The target is a PilZ domain-containing protein from Acidobacteriota.

Target sequence: MPVKASWIDEESGKKVNVLGTTENIGESSALVNLEVLPPVGSEVKLRILEEEKTIIEVSTKVIRVERDPSKPLAALSVLVNLKKWKDVAMEAAQKWVTRHWQLNYEEEWVN

Starting nanobody, numbered sequentially along its chain: EVQLVESGGGLVQAGGSLRLSCVASGITIEFAVLAWYRQPPGNERDWVATILITTTLYADSVKGRFTVSRDNAKNTLYLQMNSLEPEDTATYYCWDDDREIWGQGTLVTVSS

Predicted starting complex, target first:
């Protein structure tokens, strides 16, 4: 799922906005591919996007980062708005499974 | 219609304290990136502090004296100003960084 991550640059006090995608979603966590990685331990506002609209926003903490240039990843722990996060995460996971089932079925049928 | 309205400014003696409020309407501020700026007379607008949900950063000139907080139930951002100095005299503005909206400002005058 497309995401937008926002945090504050500690030197300037200005907001940083970075686009990315979800790699994995848990009940209280997300693993995200971000164009620029936030500092470990920092607060990140994570917005899940659907058709360029924010469907949920949560406060998270950066637990770790993986600095592979081909696939930079940030592991986020959800801190604020966790109840709504669980609802959206569960619905998105079910929607993703249903779409992949339908797409795979259609491809087999055509071929 | 989105509005930010600052209040709580006034005249205070050096060493005193003042609490500013920024009441938002037309939006929910719970997840907004909000900031305080100030414009001293005849000068440019300077950054004071920024809050991202729970994390707060302050300009060096106000660290330890000013505290930002947010009350989501009242949809209000606060700036607690302690140990005020004449150099803190300015019009103080609330800023919503996500929506790029300024409040109208509230004047703080610190007399020596």
């Amino acid at each position: 799922m497309p995401v937008k991550a926002s945090w504050i640059d500690e030197e300037s006090g200005k907001k940083v906005n970075v686009l990315g995608t979800t790699e994995n979603i848990g009940e209280s966590s997300a693993l995200v591919n971000l164009e620029v990685l936030p500092p470990v331990g920092s607060e990140v506002k994570l917005r899940i996007l659907e058709e360029e609209k924010t469907i949920i926003e949560v406060s998270t903490k950066v637990i770790r980062v993986e600095r592979d240039p081909s696939k930079p990843l940030a592991a986020l722990s959800v801190l604020v708005n966790l109840k709504k996060w669980k609802d959206v995460a569960m619905e998105a996971a079910q929607k993703w499974v249903t779409r992949h089932w339908q797409l795979n079925y259609e491809e087999e049928w055509v071929n | 219609e989105v509005q930010l309205v600052e209040s709580g400014g006034g005249l205070v003696q050096a060493g005193g304290s003042l609490r500013l409020s920024c009441v938002a309407s037309g939006i929910t501020i719970e997840f907004a990136v909000l900031a305080w700026y100030r414009q001293p007379p005849g000068n440019e607008r300077d950054w004071v502090a920024t809050i991202l949900i729970t994390t707060t950063l302050y300009a060096d000139s106000v660290k330890g004296r000013f505290t930002v907080s947010r009350d989501n139930a009242k949809n209000t951002l606060y700036l607690q100003m302690n140990s005020l100095e004449p150099e803190d005299t300015a019009t103080y503005y609330c800023w919503d960084d996500d929506r790029e909206i300024w409040g109208q400002g509230t004047l703080v005058t610190v007399s020596s």

All structures and outcomes here are computed predictions, not laboratory measurements.

Does I53->L + T54->S, in the nanobody's CDR2, make it a better binder? No, it is predicted to be a worse one. S54 keeps threonine's hydrogen bonds to target E43, while L53 stays against target S59 but trades target K45 for E43. Both changes remove a branch next to the backbone, which may loosen the loop, though their effects cannot be separated. The starting design remains the template, the best design so far, on which the next variant is built.

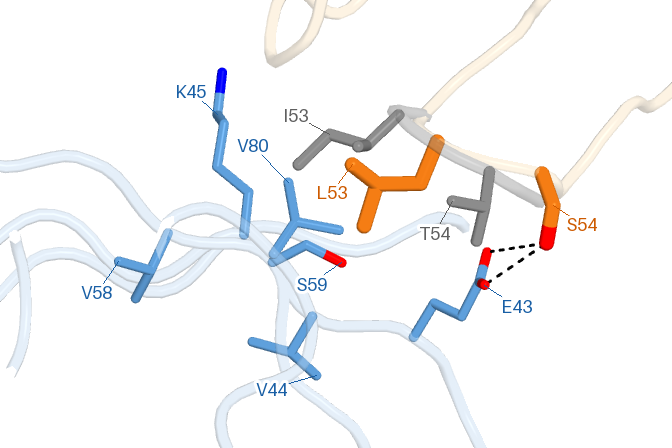
I53->L + T54->S near target E43, K45 and S59, with old side chains gray, new ones orange and target residues blue. These views use one predicted model apiece and draw its polar contacts as dashes; a bond that most other predictions lack is treated as absent in the text.

Suppose F31->W were present in CDR1: would the nanobody become a poorer binder? No, the prediction is a better one. Tryptophan keeps phenylalanine's backbone hydrogen bond to target K45 and its contacts with target E57, V80 and N81, and also reaches V58 and S59. The larger ring probably helps by covering more of this strand surface. W31 enters the template.

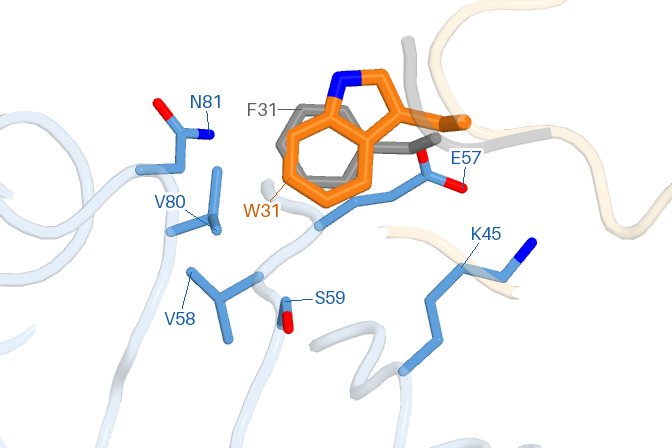
F31->W beside target K45, E57, V58, S59, V80 and N81.

Is it true that W31->M + T54->R + L57->V strengthens binding? It is, according to the prediction. M31 keeps the backbone bond to target K45 but touches only E57 and V58 of the former patch. In CDR2, R54 gives up threonine's side-chain hydrogen bond to target E43, keeps the backbone one, and stretches to target L79 and V80. V57 lies against target I8 and E10, as leucine did. Arginine's long stem may make up for the surface lost with tryptophan, but no single change can be credited. All three are carried forward.

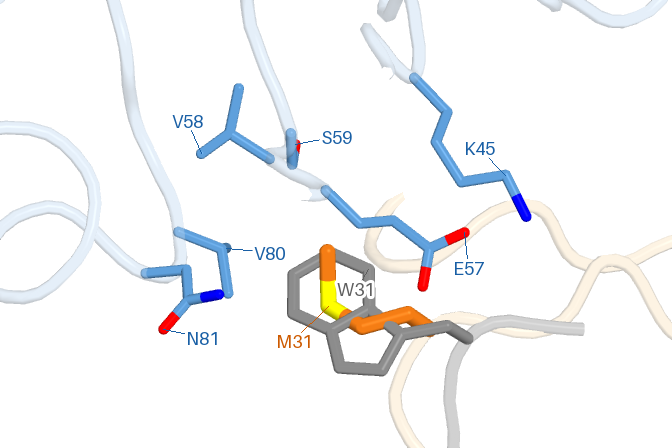
W31->M beside target K45, E57, V58, S59 and V80.

Does T50->I + D98->W leave binding unchanged? No, predicted binding drops sharply, and the model cannot place the nanobody reliably. In the template, T50 of CDR2 touches target I8 and hydrogen-bonds to the backbone of target G13, while D98 of CDR3 forms salt bridges with target K15 and K45. Neither new side chain can make those bonds, and either loss could matter. The template stays.

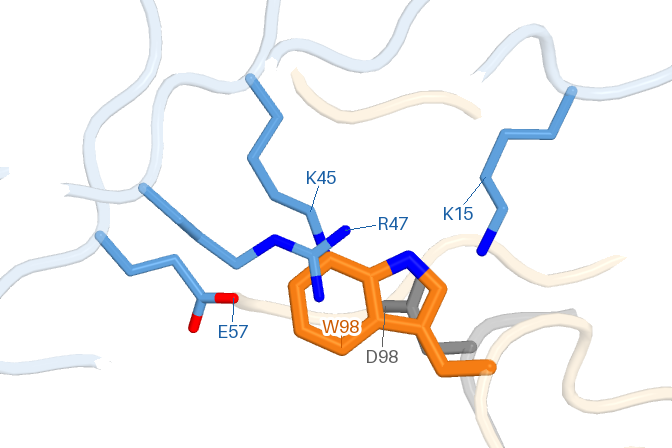
D98->W laid onto the earlier design's pose, near target K15, K45, R47 and E57.

Does M31->R + L52->F + R54->Q make the nanobody bind the target better? No, it is expected to bind far worse. The pose shifts, and R31 touches only target V80, without the backbone bond to K45. F52 in CDR2 still meets target I8 and E43, while Q54 keeps its backbone bond to E43 but lets go of V80. The nanobody's V33, W47 and T50 also lose contacts, so the damage appears to spread across the interface. None of these changes is kept.

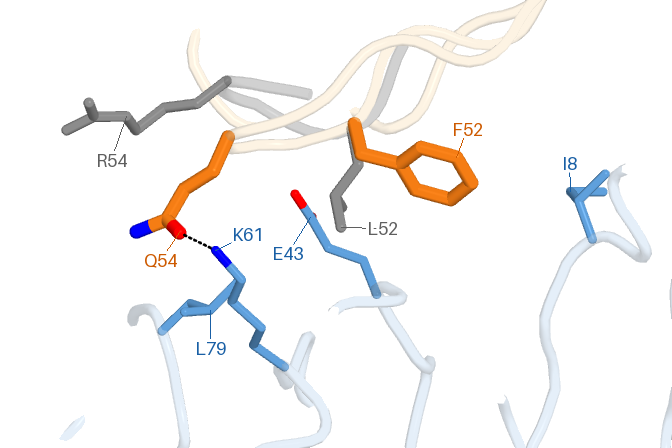
R54->Q + L52->F near target I8, E43 and L79, with the old binder laid onto the new pose.

Would the M31->V + L52->K + D97->R variant hurt the nanobody's grip? Yes, predicted binding is much weaker, with no dependable docking. Valine shortens the side chain that reached target E57 and V58, and lysine brings a charge to where leucine rested on target I8. In CDR3, arginine replaces the salt-bridge partner of target K15 with a like charge. Any of these could be responsible, and the template is retained.

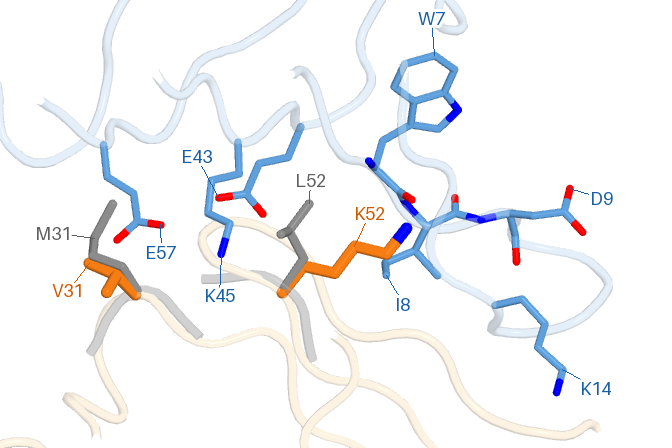
M31->V + L52->K laid onto the earlier design's pose, near target I8, E43, K45 and E57.

Does T50->I + D98->M make a better binder? No, a far worse one in the prediction, and no convincing complex forms. Methionine is slimmer than the tryptophan tried at 98, but it cannot form salt bridges with target K15 and K45 either. Since I50 is present in both variants, crowding near target G13 is also possible. Both changes are dropped.

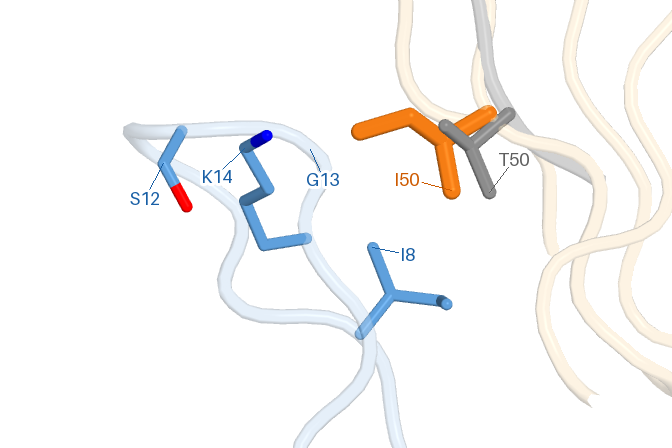
T50->I laid onto the earlier design's pose, near target I8, S12, G13 and K14.

Suppose L52->F + I53->V were present: would binding be poorer? No, it is predicted to be about as good as before. F52 adds target V44 and K45 to leucine's contacts with I8 and E43, while the shorter V53 leaves K45 and S59 for E43. The nanobody's M31 gains contacts and its R54 loses some, so the effects may cancel. Position 52 evidently has room for a ring, but the template stays as it is.

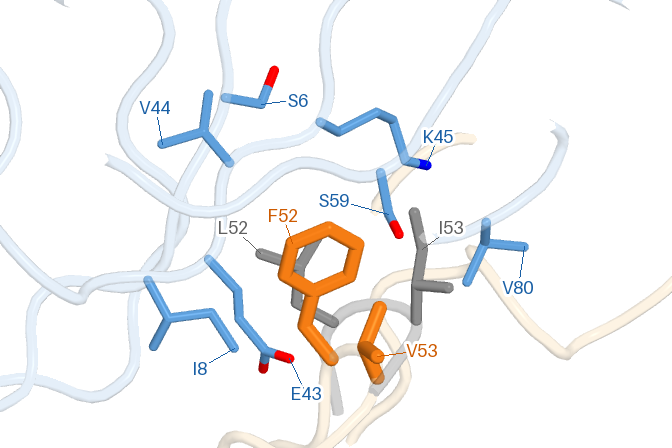
L52->F + I53->V among target I8, E43, V44, K45 and S59.

Is it true that V33->T + T50->V strengthens binding? Yes, modelled binding improves. Both changes roughly preserve shape while swapping polarity. In CDR1, T33 stays against target K15, and its hydroxyl adds a hydrogen bond to target K45. V50 loses the hydrogen bond to target G13 but nestles against both G13 and I8. Framework W47 also gains a hydrogen bond to the backbone of target S12, and the nanobody's L52 reaches target V44 and K45. The pair plausibly matches each side chain better to its surroundings, and both join the template.

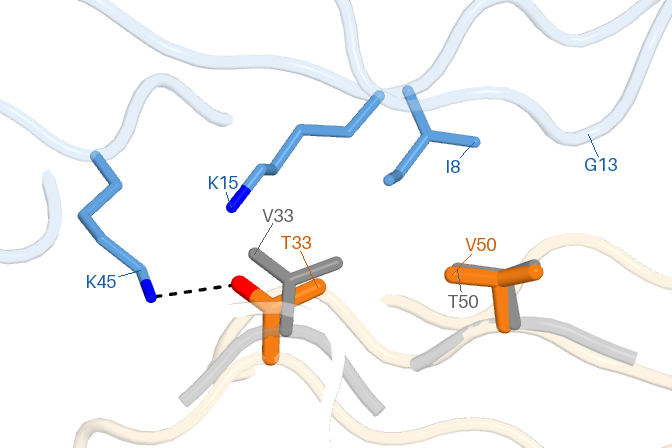
V33->T + T50->V beside target I8, G13, K15 and K45.

Does L52->K + D98->L leave binding unchanged? No, computed binding falls steeply, and the nanobody finds no settled position. L52 lies against target W7, I8, E43, V44 and K45, where burying a charge would probably be costly. Leucine at 98 removes a like charge near target E57, but also the salt bridges to K15 and K45. Neither change is adopted.

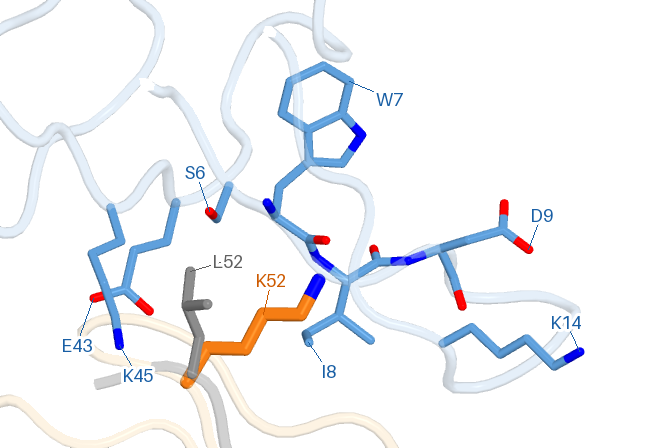
L52->K laid onto the earlier design's pose, near target W7, I8, E43 and K45.

Does E30->R + V57->A + D97->S make the nanobody bind better? No, it is predicted to bind far worse, with its placement uncertain. E30 in CDR1 has no stable contact with the target, so the contacts say little about that charge reversal. Alanine offers less surface to target I8 and E10, and serine cannot form a salt bridge with target K15. These losses may add up, and the template stands.

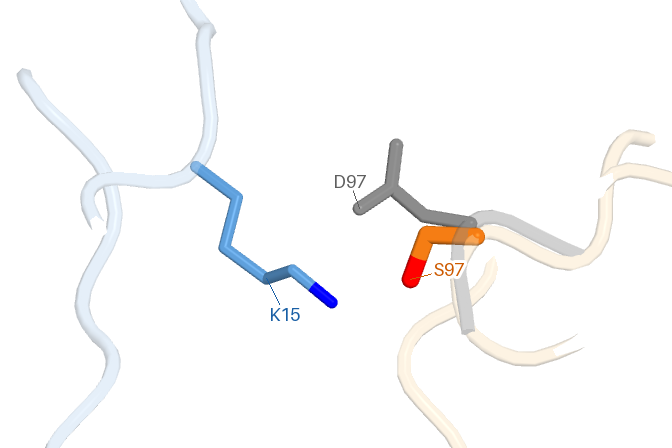
D97->S laid onto the earlier design's pose, near target K15.

Would the V57->H + D97->Y variant hurt the grip? Yes, it is expected to weaken binding. H57 keeps target E10 but loses I8. Y97 touches target I8 and K15 and hydrogen-bonds to the backbone of G13, but the salt bridge is gone. The nanobody's M31 also leaves target E57 and V58. The new contacts apparently do not repay the losses, so the variant is set aside.

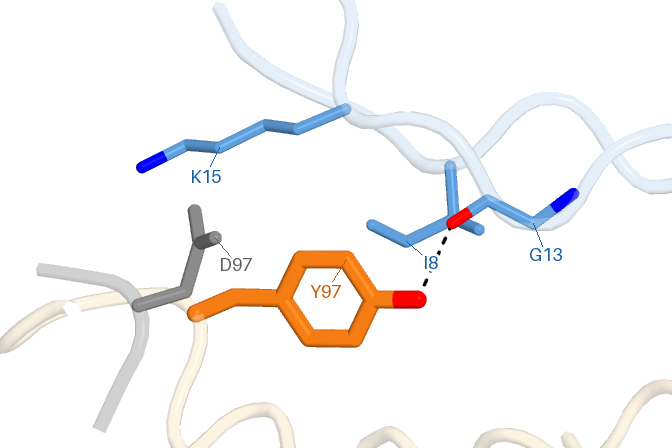
D97->Y beside target I8, G13 and K15.

Does T33->E + D97->W make a better binder? No, the model predicts a much worse one. E33 forms a salt bridge with target K45 but sits close to the like-charged target E43. W97 lies along target I8, K14 and K15 without aspartate's charge pairing. Meanwhile the nanobody's M31 loses its backbone bond to K45 and its contacts with E57 and V58, suggesting that CDR1 is displaced. The template is unchanged.

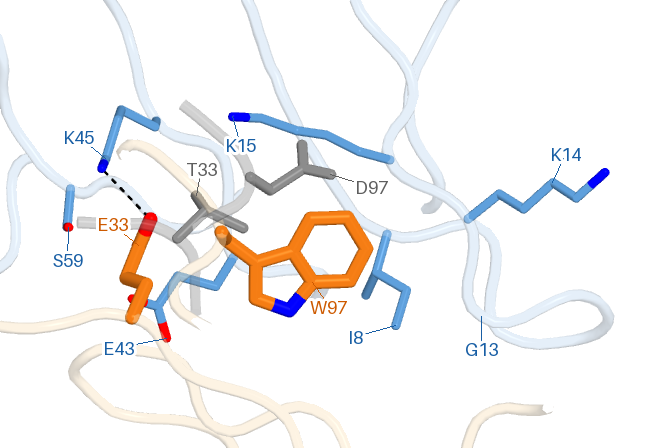
D97->W + T33->E among target I8, K14, K15, E43 and K45.

Suppose V50->E were present: would the nanobody become a poorer binder? Yes, far poorer in the prediction, with no trustworthy binding position. This change comes alone, so the effect belongs to position 50. Valine fits against target I8 and G13, and a longer, charged side chain probably cannot be buried there, even with target K15 nearby. V50 stays.

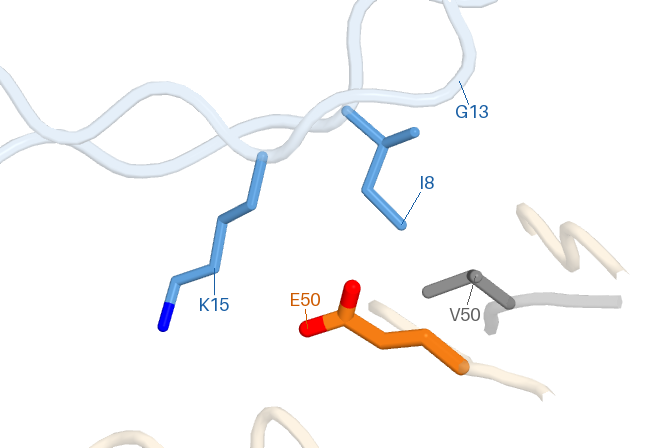
V50->E near target I8, G13 and K15.

Is it true that V50->A + T55->V strengthens binding? No, predicted binding is much weaker, and the complex is poorly defined. Alanine would fill less of the space against target I8 and G13. In CDR2, valine mimics the shape of T55 but lacks the hydroxyl that hydrogen-bonds to target E43. Either could explain the decline, and neither is kept.

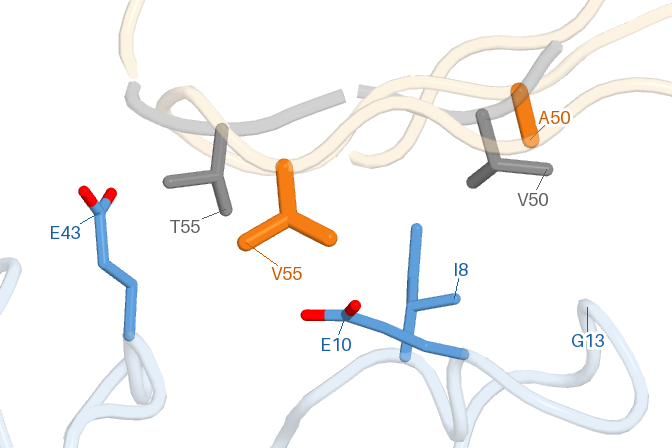
T55->V + V50->A near target I8, G13 and E43.

Does T33->G + I53->K + D98->N leave binding unchanged? No, it is predicted to fall a long way, with no reliable arrangement of the two proteins. Glycine removes the side chain that hydrogen-bonds to target K45, lysine puts a positive charge where isoleucine touched K45 and S59, and asparagine neutralizes the acid that paired with K15 and K45. All three plausibly make the nanobody less hospitable to K45. The template holds.

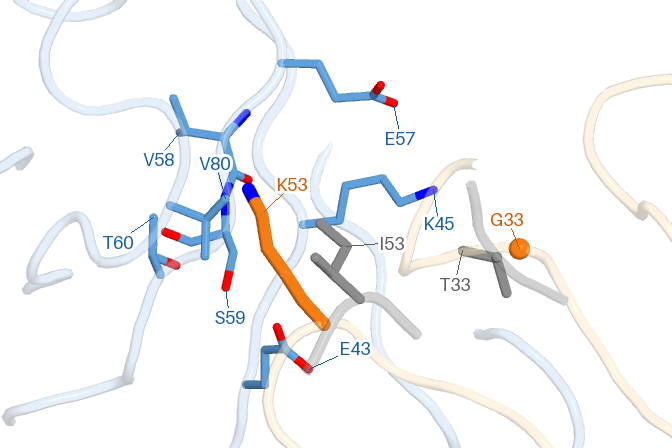
I53->K + T33->G laid onto the earlier design's pose, near target E43, K45 and S59.

Does D97->V make the nanobody bind better? No, it is modelled to bind worse. Valine still touches target K15, but the salt bridge disappears and the other contacts hold. This points to the value of the negative charge itself, consistent with the other replacements at 97. D97 is retained.

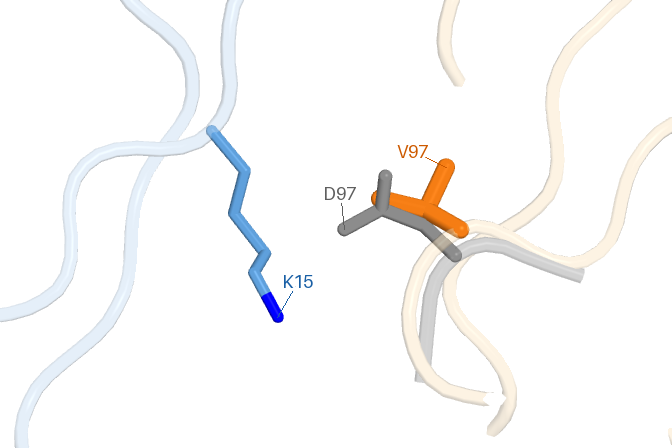
D97->V beside target K15.

Would the M31->F + V57->L variant hurt the grip? Yes, predicted binding weakens greatly, and the model settles on no clear pose. In the template, M31 now touches target E57, V58, V80 and N81, while V57 meets target I8 and E10. Both changes restore starting residues that once fitted these sites, so the contacts do not explain the result. Their fit may depend on the other changes made since, and the template keeps M31 and V57.

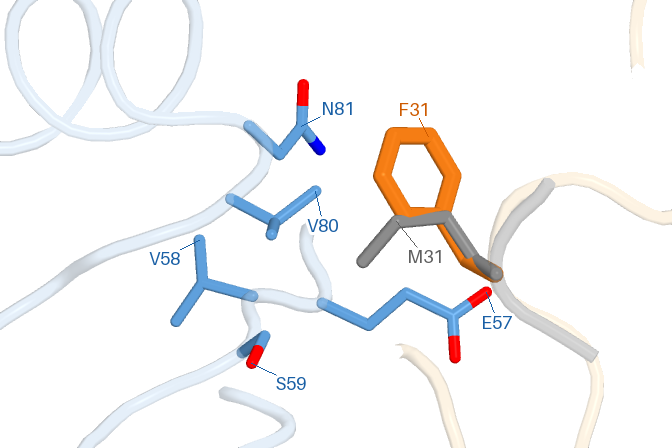
M31->F near target E57, V58, S59, V80 and N81.

Does T33->N + V57->D + D97->N make a better binder? No, a far worse one is predicted, without a credible docked position. Asparagine at 33 alters the side chain that bonds to target K45. Aspartate at 57 would face the hydrophobic target I8 and the like-charged E10, and asparagine at 97 gives up the salt bridge to K15. The blame cannot be divided, and none is carried forward.

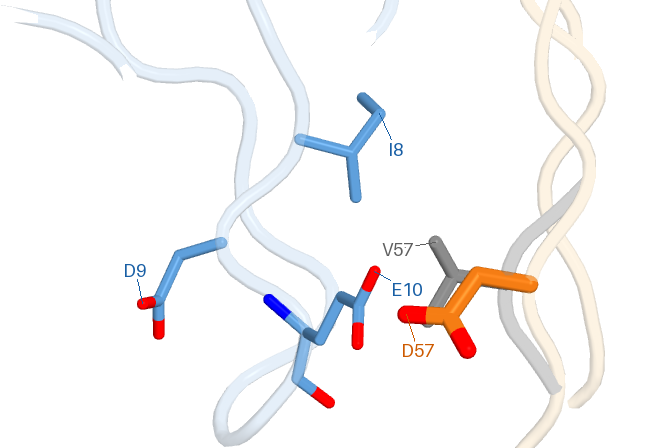
V57->D laid onto the earlier design's pose, near target I8, D9 and E10.

The best design overall carries F31->M + V33->T + T50->V + T54->R + L57->V. It is predicted to bind far better than the starting nanobody, with a confidently modelled interface.

Final sequence: EVQLVESGGGLVQAGGSLRLSCVASGITIEMATLAWYRQPPGNERDWVAVILIRTTVYADSVKGRFTVSRDNAKNTLYLQMNSLEPEDTATYYCWDDDREIWGQGTLVTVSS

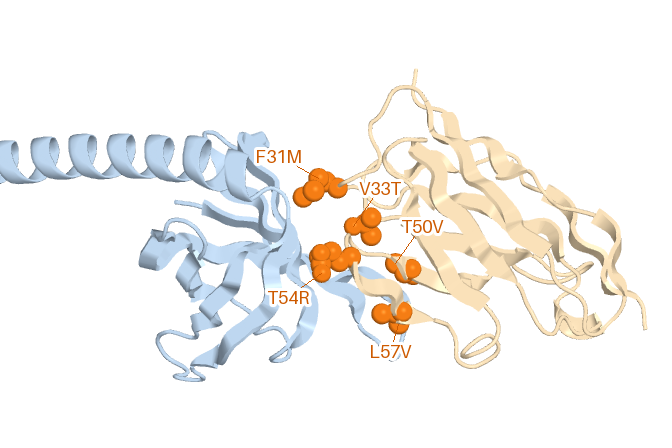
The whole final complex, with the target pale blue, the binder pale orange and the side chains that differ from the start as orange spheres.

The predictions favor a binder that meets target K15 and K45 with acids at 97 and 98, supported by a small hydroxyl side chain at 33. Around target I8, they favor hydrophobic side chains: valine at 50 and 57 and leucine at 52, where phenylalanine is tolerated alongside V53. Framework W47 covers the neighbouring target loop at S12 and G13.

At target E43, the favored design offers backbone hydrogen bonds from 54 and 55 and a hydroxyl from T55. R54 extends toward target L79 and V80, and I53 rests on target K45 and S59. Position 31 bonds to target K45 through its backbone and needs to cover the surface around target E57 and V58, as methionine or tryptophan does, depending on its neighbours.

The predictions argue most directly against glutamate at 50 and against losing the charge at 97. Variants that remove the acid at 98, put lysine at 52 or 53, or place an acid near target E10 or E43 are also predicted to bind poorly, though those changes only appear in combination with others.